Side-chain edits in a minibinder for ribonuclease P protein

The target was the ribonuclease P protein component from the Parcubacteria group, with this sequence: MAHFYLRVTRGDVIKIIISISKKISKKAVIRNKIRRRVRPVMQKLKSRLKPANYFIIAKPGAENIRGKELEAEISSIMVRQAHHK

The starting design was a 93-residue minibinder: MKLTEKEKKEIKEKFDIKLDEKIKEAGLSKEKIKELASKSIKKIIESEEYSLKALKKSLEDLENARPLEILSIIYNFADNANEKLAEEFAKLL

A model of the two together, with the target as the first chain:
């Protein structure tokens, strides 16, 4: 089951936003924990991205993925979009 | 856990100083970004949903942010504050 999905809009520089709705968790500490897990991954990927606005949007269960599994999923969805015109 | 008015003022001032520094560091020239970020932090503090320790950790996130991360962290403040502020931020992108 996927824990995140990606939406991309046109932009002239790379911008990465992590969007975590209160519907995913009403606890800010949980939402912030997810964000802190994702941020290092986006930094590793920046050289592989084209200029655009990338919205990484959490799905239910996002608080349950971490470590290498999280890195693999985020890398996959971000890189796939970069190869897609 | 309740914050004193002195604690609220002090942490807000620290956030505003760091926001100004990091926004410049990221090359984010739009004054509206600073305004929305500062407003978002104010709402988070006033909600009293966060302990002083949690607020200080958020300030650390901002302090330690590399340029690519700065916008994401600033957006997080709006995203945590309320949906309307997050939507307003997204329109600036």
């Amino acid at each position: 089951m996927a824990h995140f999905y990606l939406r991309v809009t046109r932009g002239d520089v790379i911008k990465i936003i992590i969007s975590i709705s209160k519907k995913i968790s009403k606890k800010a500490v949980i939402r912030n924990k997810i964000r802190r897990r994702v941020r290092p991954v986006m930094q590793k990927l920046k050289s592989r991205l084209k200029p655009a606005n990338y919205f990484i949007i959490a799905k239910p269960g996002a608080e349950n993925i971490r470590g290498k599994e999280l890195e693999a999923e985020i890398s996959s969805i971000m890189v796939r979009q970069a190869h897609h015109k | 856990m309740k914050l004193t008015e002195k604690e609220k003022k002090e942490i807000k001032e620290k956030f505003d100083i760091k926001l100004d520094e990091k926004i410049k560091e990221a090359g984010l020239s739009k004054e509206k970004i600073k305004e929305l970020a500062s407003k978002s932090i104010k709402k988070i503090i006033e909600s009293e949903e966060y302990s002083l320790k949690a607020l200080k950790k958020s300030l650390e996130d901002l302090e330690n942010a590399r340029p690519l991360e700065i916008l994401s962290i600033i957006y997080n403040f709006a995203d945590n504050a309320n949906e309307k502020l997050a939507e307003e931020f997204a329109k600036l992108l």

The site spanned a helix and the neighboring strands of the target. The helix presented the positively charged Arg31, Arg35, Arg36 and Arg39, while the strands offered the nonpolar Ile16, Ile17 and Phe55. The binder met this surface mainly with its helix 4, assisted by helix 3 and nearby loops.

All structures and binding effects here were computed rather than measured, and may be mistaken. Each mutant was compared with the baseline, meaning the best design up to that point, beginning with the starting design.

The first mutant, L68E, was predicted to diminish binding greatly. Leu68, in binder helix 4, had rested against the target's Ile16, Met42, Gln43 and Lys46, where strand and helix meet. With glutamate there, the binder could not be placed reliably. Burying a carboxylate beside isoleucine and methionine probably cost more than the nearby lysine could repay.

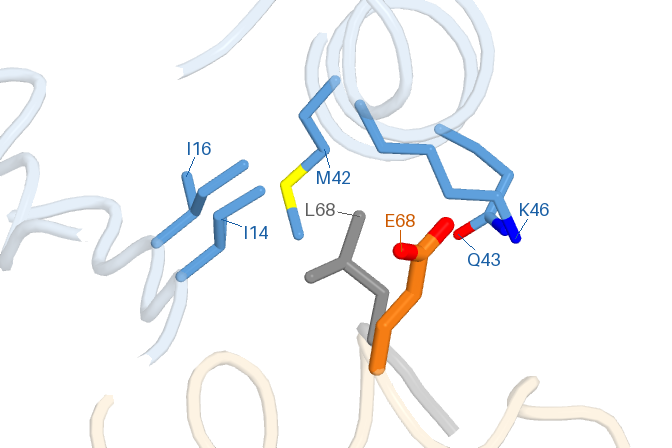
The L68E edit overlaid on the baseline pose, with the old side chain in gray, the new one in orange, and target Ile14, Ile16, Met42, Gln43 and Lys46 in blue. Here and below, any dashes link polar atoms that lie close in one sampled model; the description keeps to bonds found in a majority of the models.

With E69Y, at the next position of helix 4, predicted binding was much weaker. The binder's Glu69 had lain against target Arg39, and the tyrosine mutant gave no dependable complex. Although the glutamate made no salt bridge, its negative charge may have suited the arginine-rich surroundings better than a bulky, neutral ring.

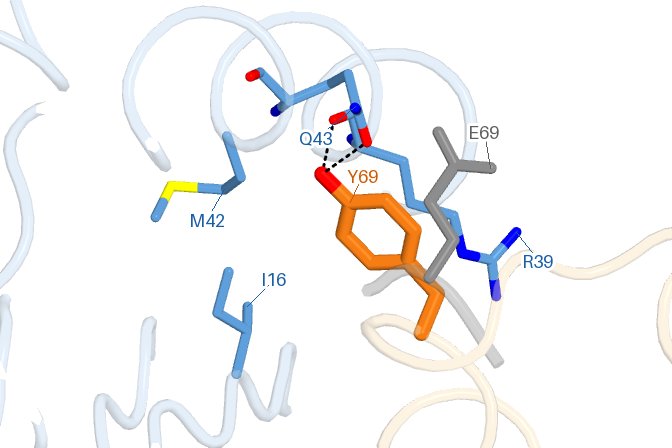
The E69Y edit beside target Ile16, Arg39, Met42 and Gln43.

E69P was also computed to be highly unfavorable. The contact with target Arg39 gave way to an uncertain placement of the whole binder. Proline lacks a backbone amide hydrogen and can distort a helix, but since tyrosine had also fared badly, loss of the glutamate itself was the simpler inference.

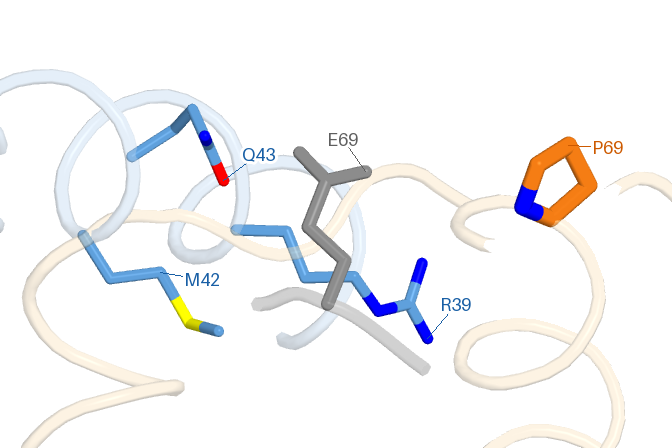
The E69P edit on the baseline pose, with target Arg39, Met42 and Gln43.

In helix 3, D61E was predicted to diminish binding. The binder's Asp61 had pressed against target Arg36 and formed a salt bridge with it. Glutamate did the same, and binder Ser72 even gained a hydrogen bond to target Arg39. The contacts therefore did not explain the decline, and aspartate was retained.

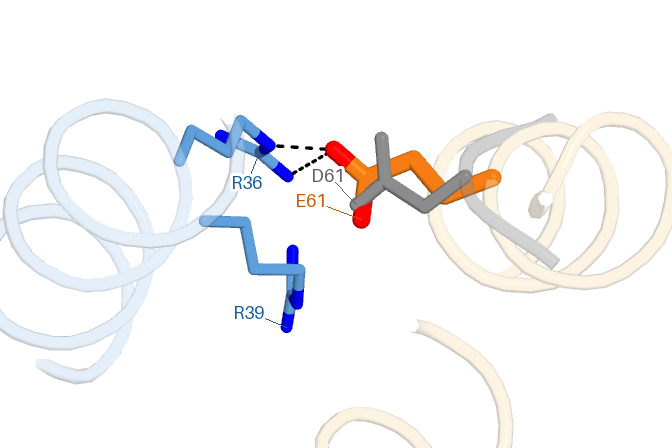
The D61E edit near target Arg36 and Arg39.

D61Y made predicted binding far weaker. Tyrosine could not reproduce the aspartate's salt bridge to target Arg36, and no trustworthy arrangement of the two proteins emerged. Set beside the milder penalty for glutamate, this suggested that position 61 needed a negative charge, preferably on a short side chain.

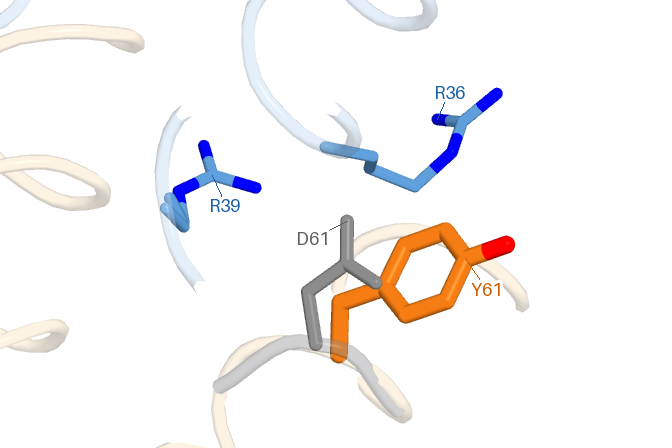
The D61Y edit with Arg36 and Arg39 of the target.

Back in helix 4, I73E was computed to be very unfavorable. The binder's Ile73 had leaned on target Arg39, whereas the mutant had no well-defined position on the target. An acid might seem a natural partner for arginine, but arginine also has a hydrocarbon stem, and isoleucine probably supplied a nonpolar surface for it to lie on.

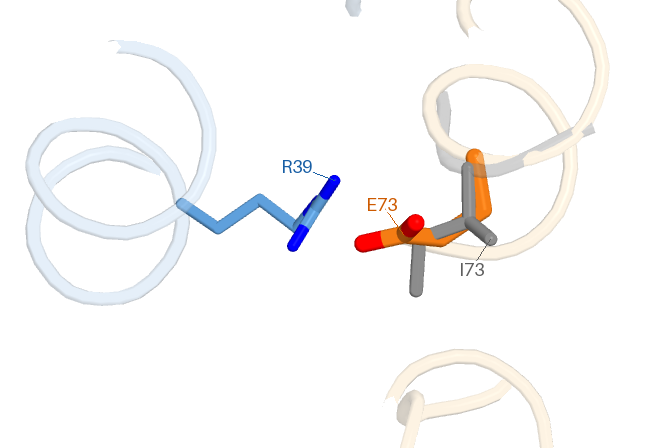
The I73E edit and target Arg39, shown on the baseline pose.

Predicted binding was weaker with S72F. The small Ser72 of binder helix 4 had only grazed the target's Ile16, Ile17, Ile18, Arg39 and Met42. In the mutant the binder sat differently, and Phe72 met target Arg48, Leu49, Met78 and Val79 instead. The original arrangement apparently had no room for a ring at this position.

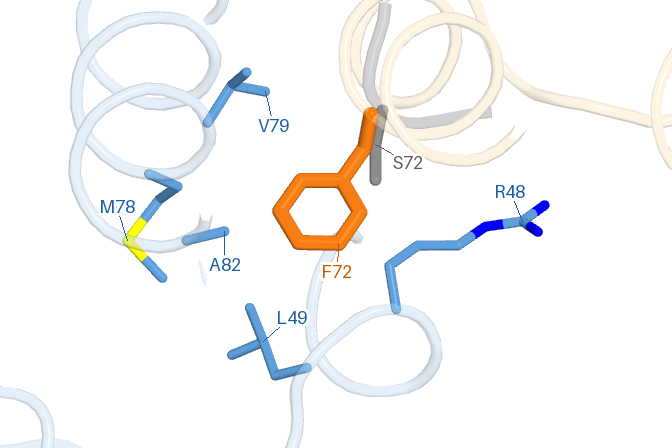
The S72F edit, with the baseline binder overlaid on the mutant pose, among target Arg48, Leu49, Met78, Val79 and Ala82.

The edit N76E was predicted to boost binding. Asn76, in binder helix 4, had touched target Arg35 and made a hydrogen bond to it. Glu76 still lay along Arg35, but now formed a hydrogen bond to target Asn32 and a salt bridge with target Arg39. Elsewhere, binder Asp61 gained a salt bridge to the same Arg39, and binder Tyr75 settled against target Ile18. Either the longer reach or the new charge could have been responsible. This mutant became the baseline.

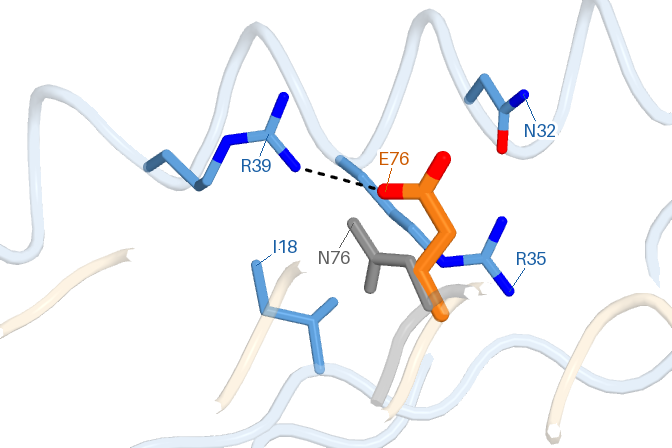
The N76E edit among target Ile18, Asn32, Arg35 and Arg39.

On that baseline, L71E left predicted binding much weaker. Leu71 of binder helix 4 had covered Lys15 and Ile17 on a target strand, and its replacement left the binding mode unresolved. As at position 68, a neighboring lysine did not seem to compensate for putting a charge against an isoleucine.

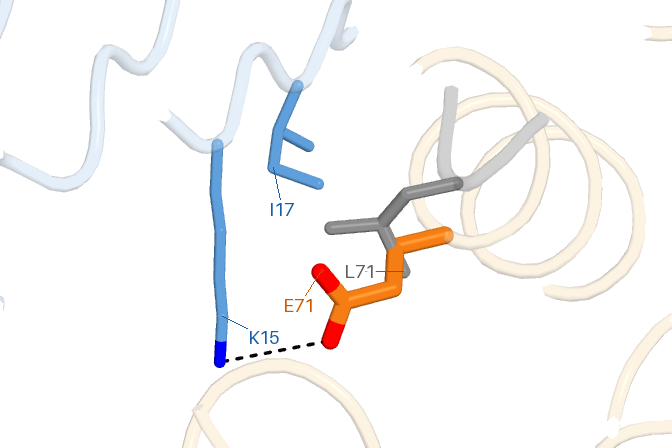
The L71E edit opposite target Lys15 and Ile17.

E69T was predicted to diminish binding sharply. In this baseline, binder Glu69 touched target Gln43 as well as Arg39, while the threonine mutant could not be docked with any certainty. Threonine is short, branched and less suited to helices. What it shared with tyrosine and proline, however, was the absence of a flexible acidic side chain, which was the likeliest common cause.

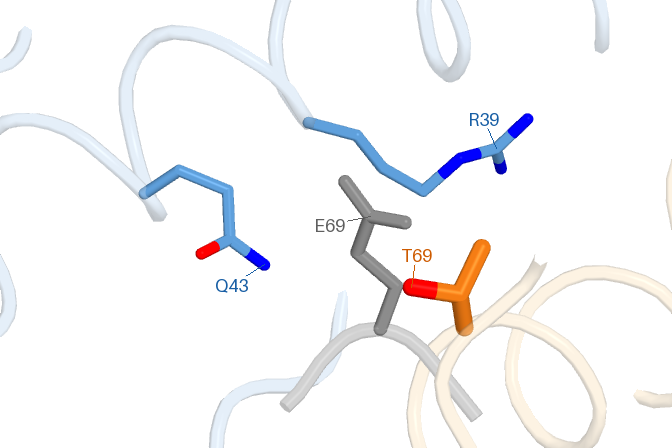
The E69T edit on the baseline pose, beside target Arg39 and Gln43.

The loop edit Y50V was computed to be strongly unfavorable. The binder's Tyr50 had reached Ala28, near the beginning of the target helix, and no convincing complex was obtained with valine. Alanine is small enough for a ring to lie close over it, and valine, though nonpolar, may have been too short to span the gap.

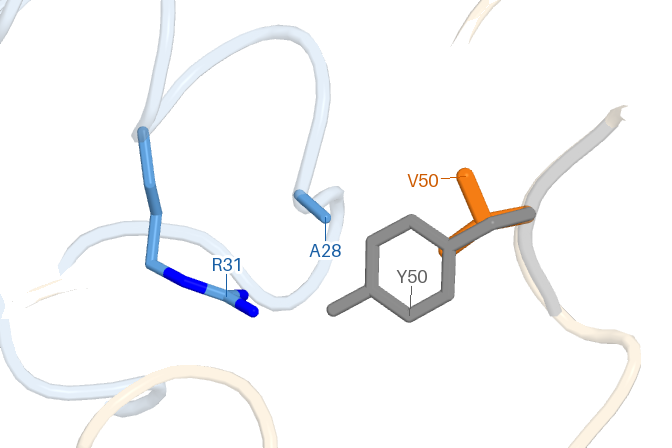
The Y50V edit overlaid on the baseline pose, with target Ala28 and Arg31.

With A54E, predicted binding was stronger. Ala54, in binder helix 3, had made no consistent contact with the target. Glutamate extended to the target helix, resting on Val29, accepting a hydrogen bond from Asn32 and forming a salt bridge with Arg36. Binder Glu49 also came against target Ala28. These gains apparently outweighed the lost contacts of binder Leu68 with target Met42 and binder Glu69 with target Gln43. The baseline now carried both N76E and A54E.

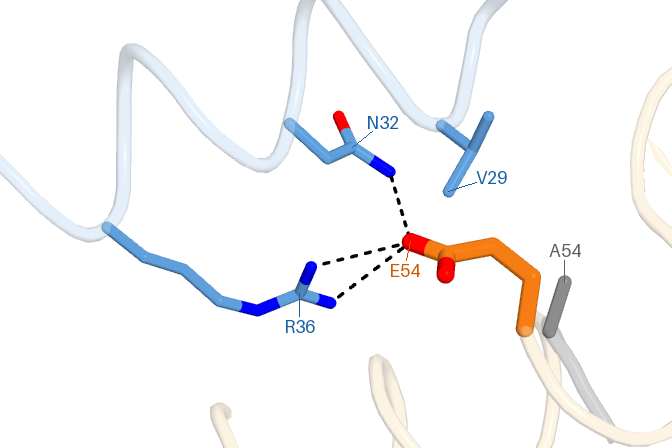
The A54E edit facing target Val29, Asn32 and Arg36.

L68R was predicted to diminish binding severely. The binder's Leu68 had still been nestled against target Ile16, Gln43 and Lys46, but with arginine the binder's location became uncertain. Repulsion from that lysine may have contributed. Since both an acid and a base had now been costly here, loss of nonpolar packing explained the pair more readily.

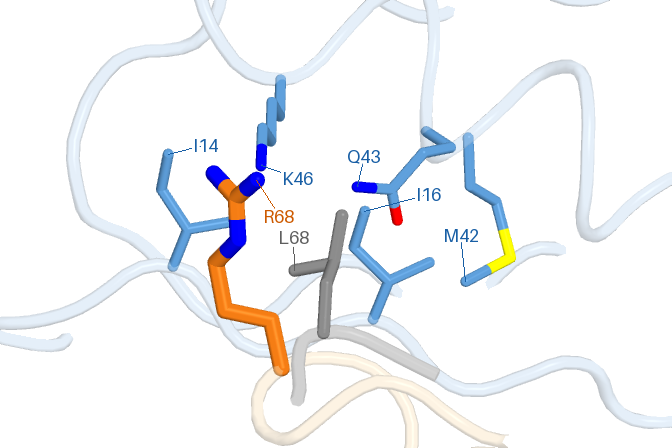
The L68R edit on the baseline pose, among target Ile14, Ile16, Met42, Gln43 and Lys46.

For K57Q, in helix 3, predicted binding was far weaker. The binder's Lys57 had lain against target Arg36 despite their like charges, whereas Gln57 scarcely reached it. Binder Glu49 also lost its contact with target Ala28 and its salt bridge to target Arg31, and binder Tyr50 lost a hydrogen bond to target Asn32. The lysine's packing, and perhaps its support of that loop, seemed to matter more than any repulsion.

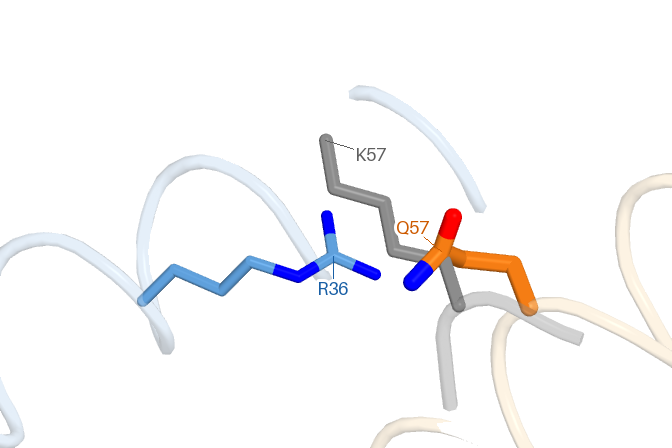
The K57Q edit next to target Arg36.

The helix 4 edit A81L was computed to be highly unfavorable. Binder Ala81 had only brushed Lys22 in a target loop, and the leucine mutant yielded no reliable bound structure. So slight a contact explained little, although the larger side chain may have crowded either that loop or the binder's own helices.

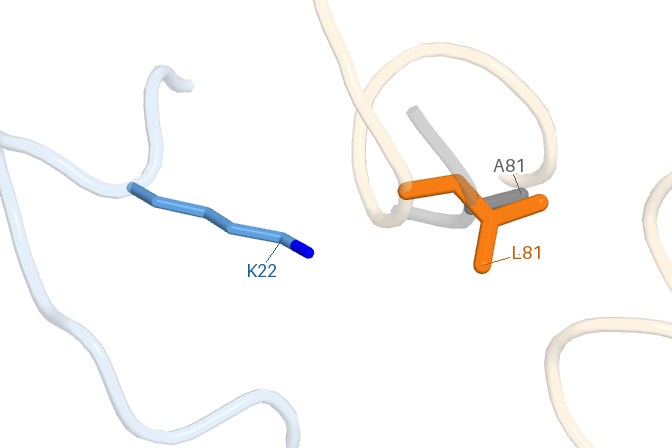
The A81L edit and target Lys22, drawn on the baseline pose.

One residue earlier, N80Y made predicted binding much weaker. The binder's Asn80 had formed hydrogen bonds to target Arg31, Asn32 and Arg35, along with a backbone hydrogen bond to target Lys22. With tyrosine, the geometry of the complex was left in doubt. A large ring probably could not fit where the compact amide had served several polar partners.

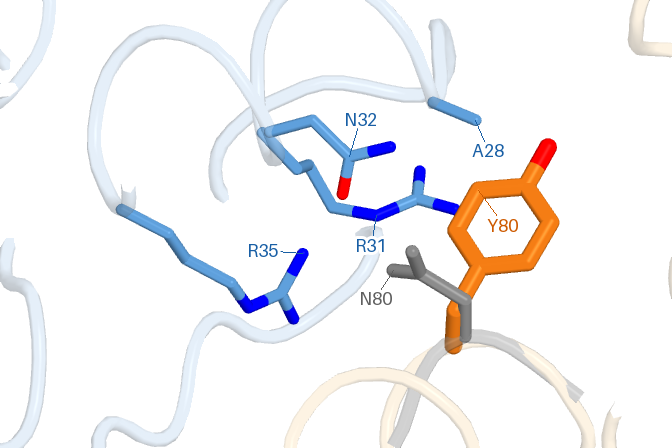
The N80Y edit on the baseline pose, near target Ala28, Arg31, Asn32 and Arg35.

N80Q, too, was predicted to diminish binding greatly. Gln80 kept the hydrogen bond to target Asn32, but merely touched target Arg35 and no longer bonded to target Arg31 or Lys22. The binder's Glu49, Tyr50 and Leu68 also lost interactions with the target's Ala28, Asn32 and Ile16, respectively. Glutamine carries the same amide one methylene farther out, so this network appeared to depend on the exact length of asparagine.

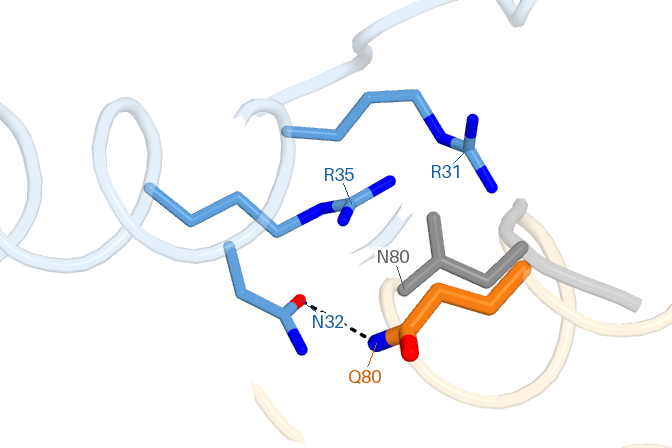
The N80Q edit with target Arg31, Asn32 and Arg35.

R66Y, in the loop before helix 4, was computed to be very unfavorable. Tyrosine rested on target Gln43 just as arginine had, so the local contact offered no explanation. Farther away, binder Glu49 lost its salt bridges to target Lys22 and Arg31 and its contact with target Ala28, which may have reflected a shift in how the binder was seated.

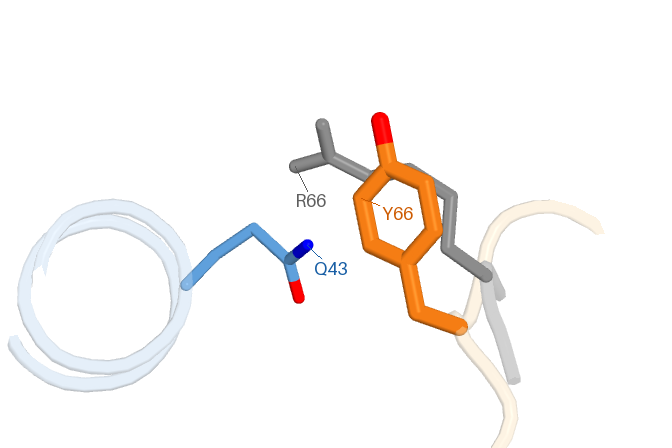
The R66Y edit alongside target Gln43.

With E76Q, predicted binding was essentially unchanged. The binder's Gln76 stayed against target Arg35 and replaced the salt bridge to target Arg39 with a hydrogen bond. Because glutamine matches glutamate in length but is neutral, the earlier gain over asparagine probably owed more to reach than to charge. The baseline kept Glu76.

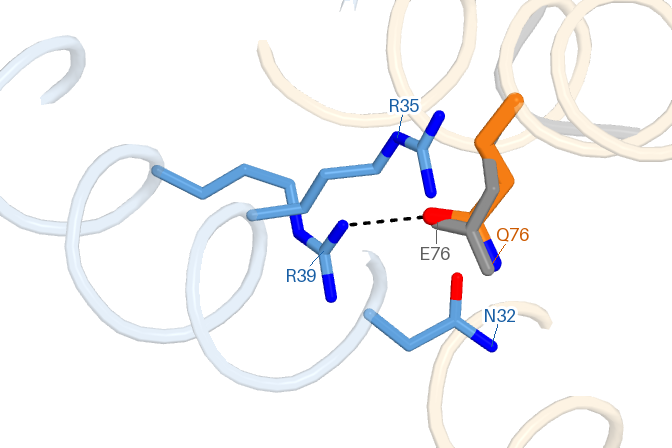
The E76Q edit among target Asn32, Arg35 and Arg39.

The best design overall thus combined A54E and N76E. Its predicted binding was far stronger than that of the starting design, and its interface was modelled with confidence. Its sequence was: MKLTEKEKKEIKEKFDIKLDEKIKEAGLSKEKIKELASKSIKKIIESEEYSLKELKKSLEDLENARPLEILSIIYEFADNANEKLAEEFAKLL

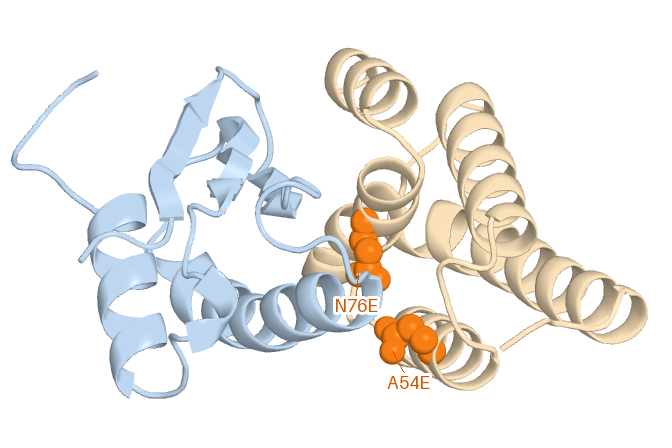
The whole final complex, with the target in pale blue, the binder in pale orange, and the side chains introduced by A54E and N76E as orange spheres.

Taken together, the predictions favored a binder that met the target's arginine-rich helix with acidic and polar side chains of suitable length. These were glutamate at binder position 54 and aspartate at 61 for target Arg36, glutamate at 69 and either glutamate or glutamine at 76 for target Arg39, and asparagine at 80 for target Arg31, Asn32 and Arg35. They also favored close packing around this polar center, with binder Leu68 and Leu71 on the target strand, binder Ile73 on target Arg39 and binder Tyr50 on target Ala28. The binder's Lys57 and Arg66 were each preferred to the one replacement tested, despite the target's positive charge.

The predictions argued against placing charges at the binder's nonpolar positions 68, 71 and 73, adding bulk at the small positions 72 and 81, and lengthening Asp61 or Asn80. A new acid was favored where it brought a polar partner within reach and displaced no large nonpolar side chain.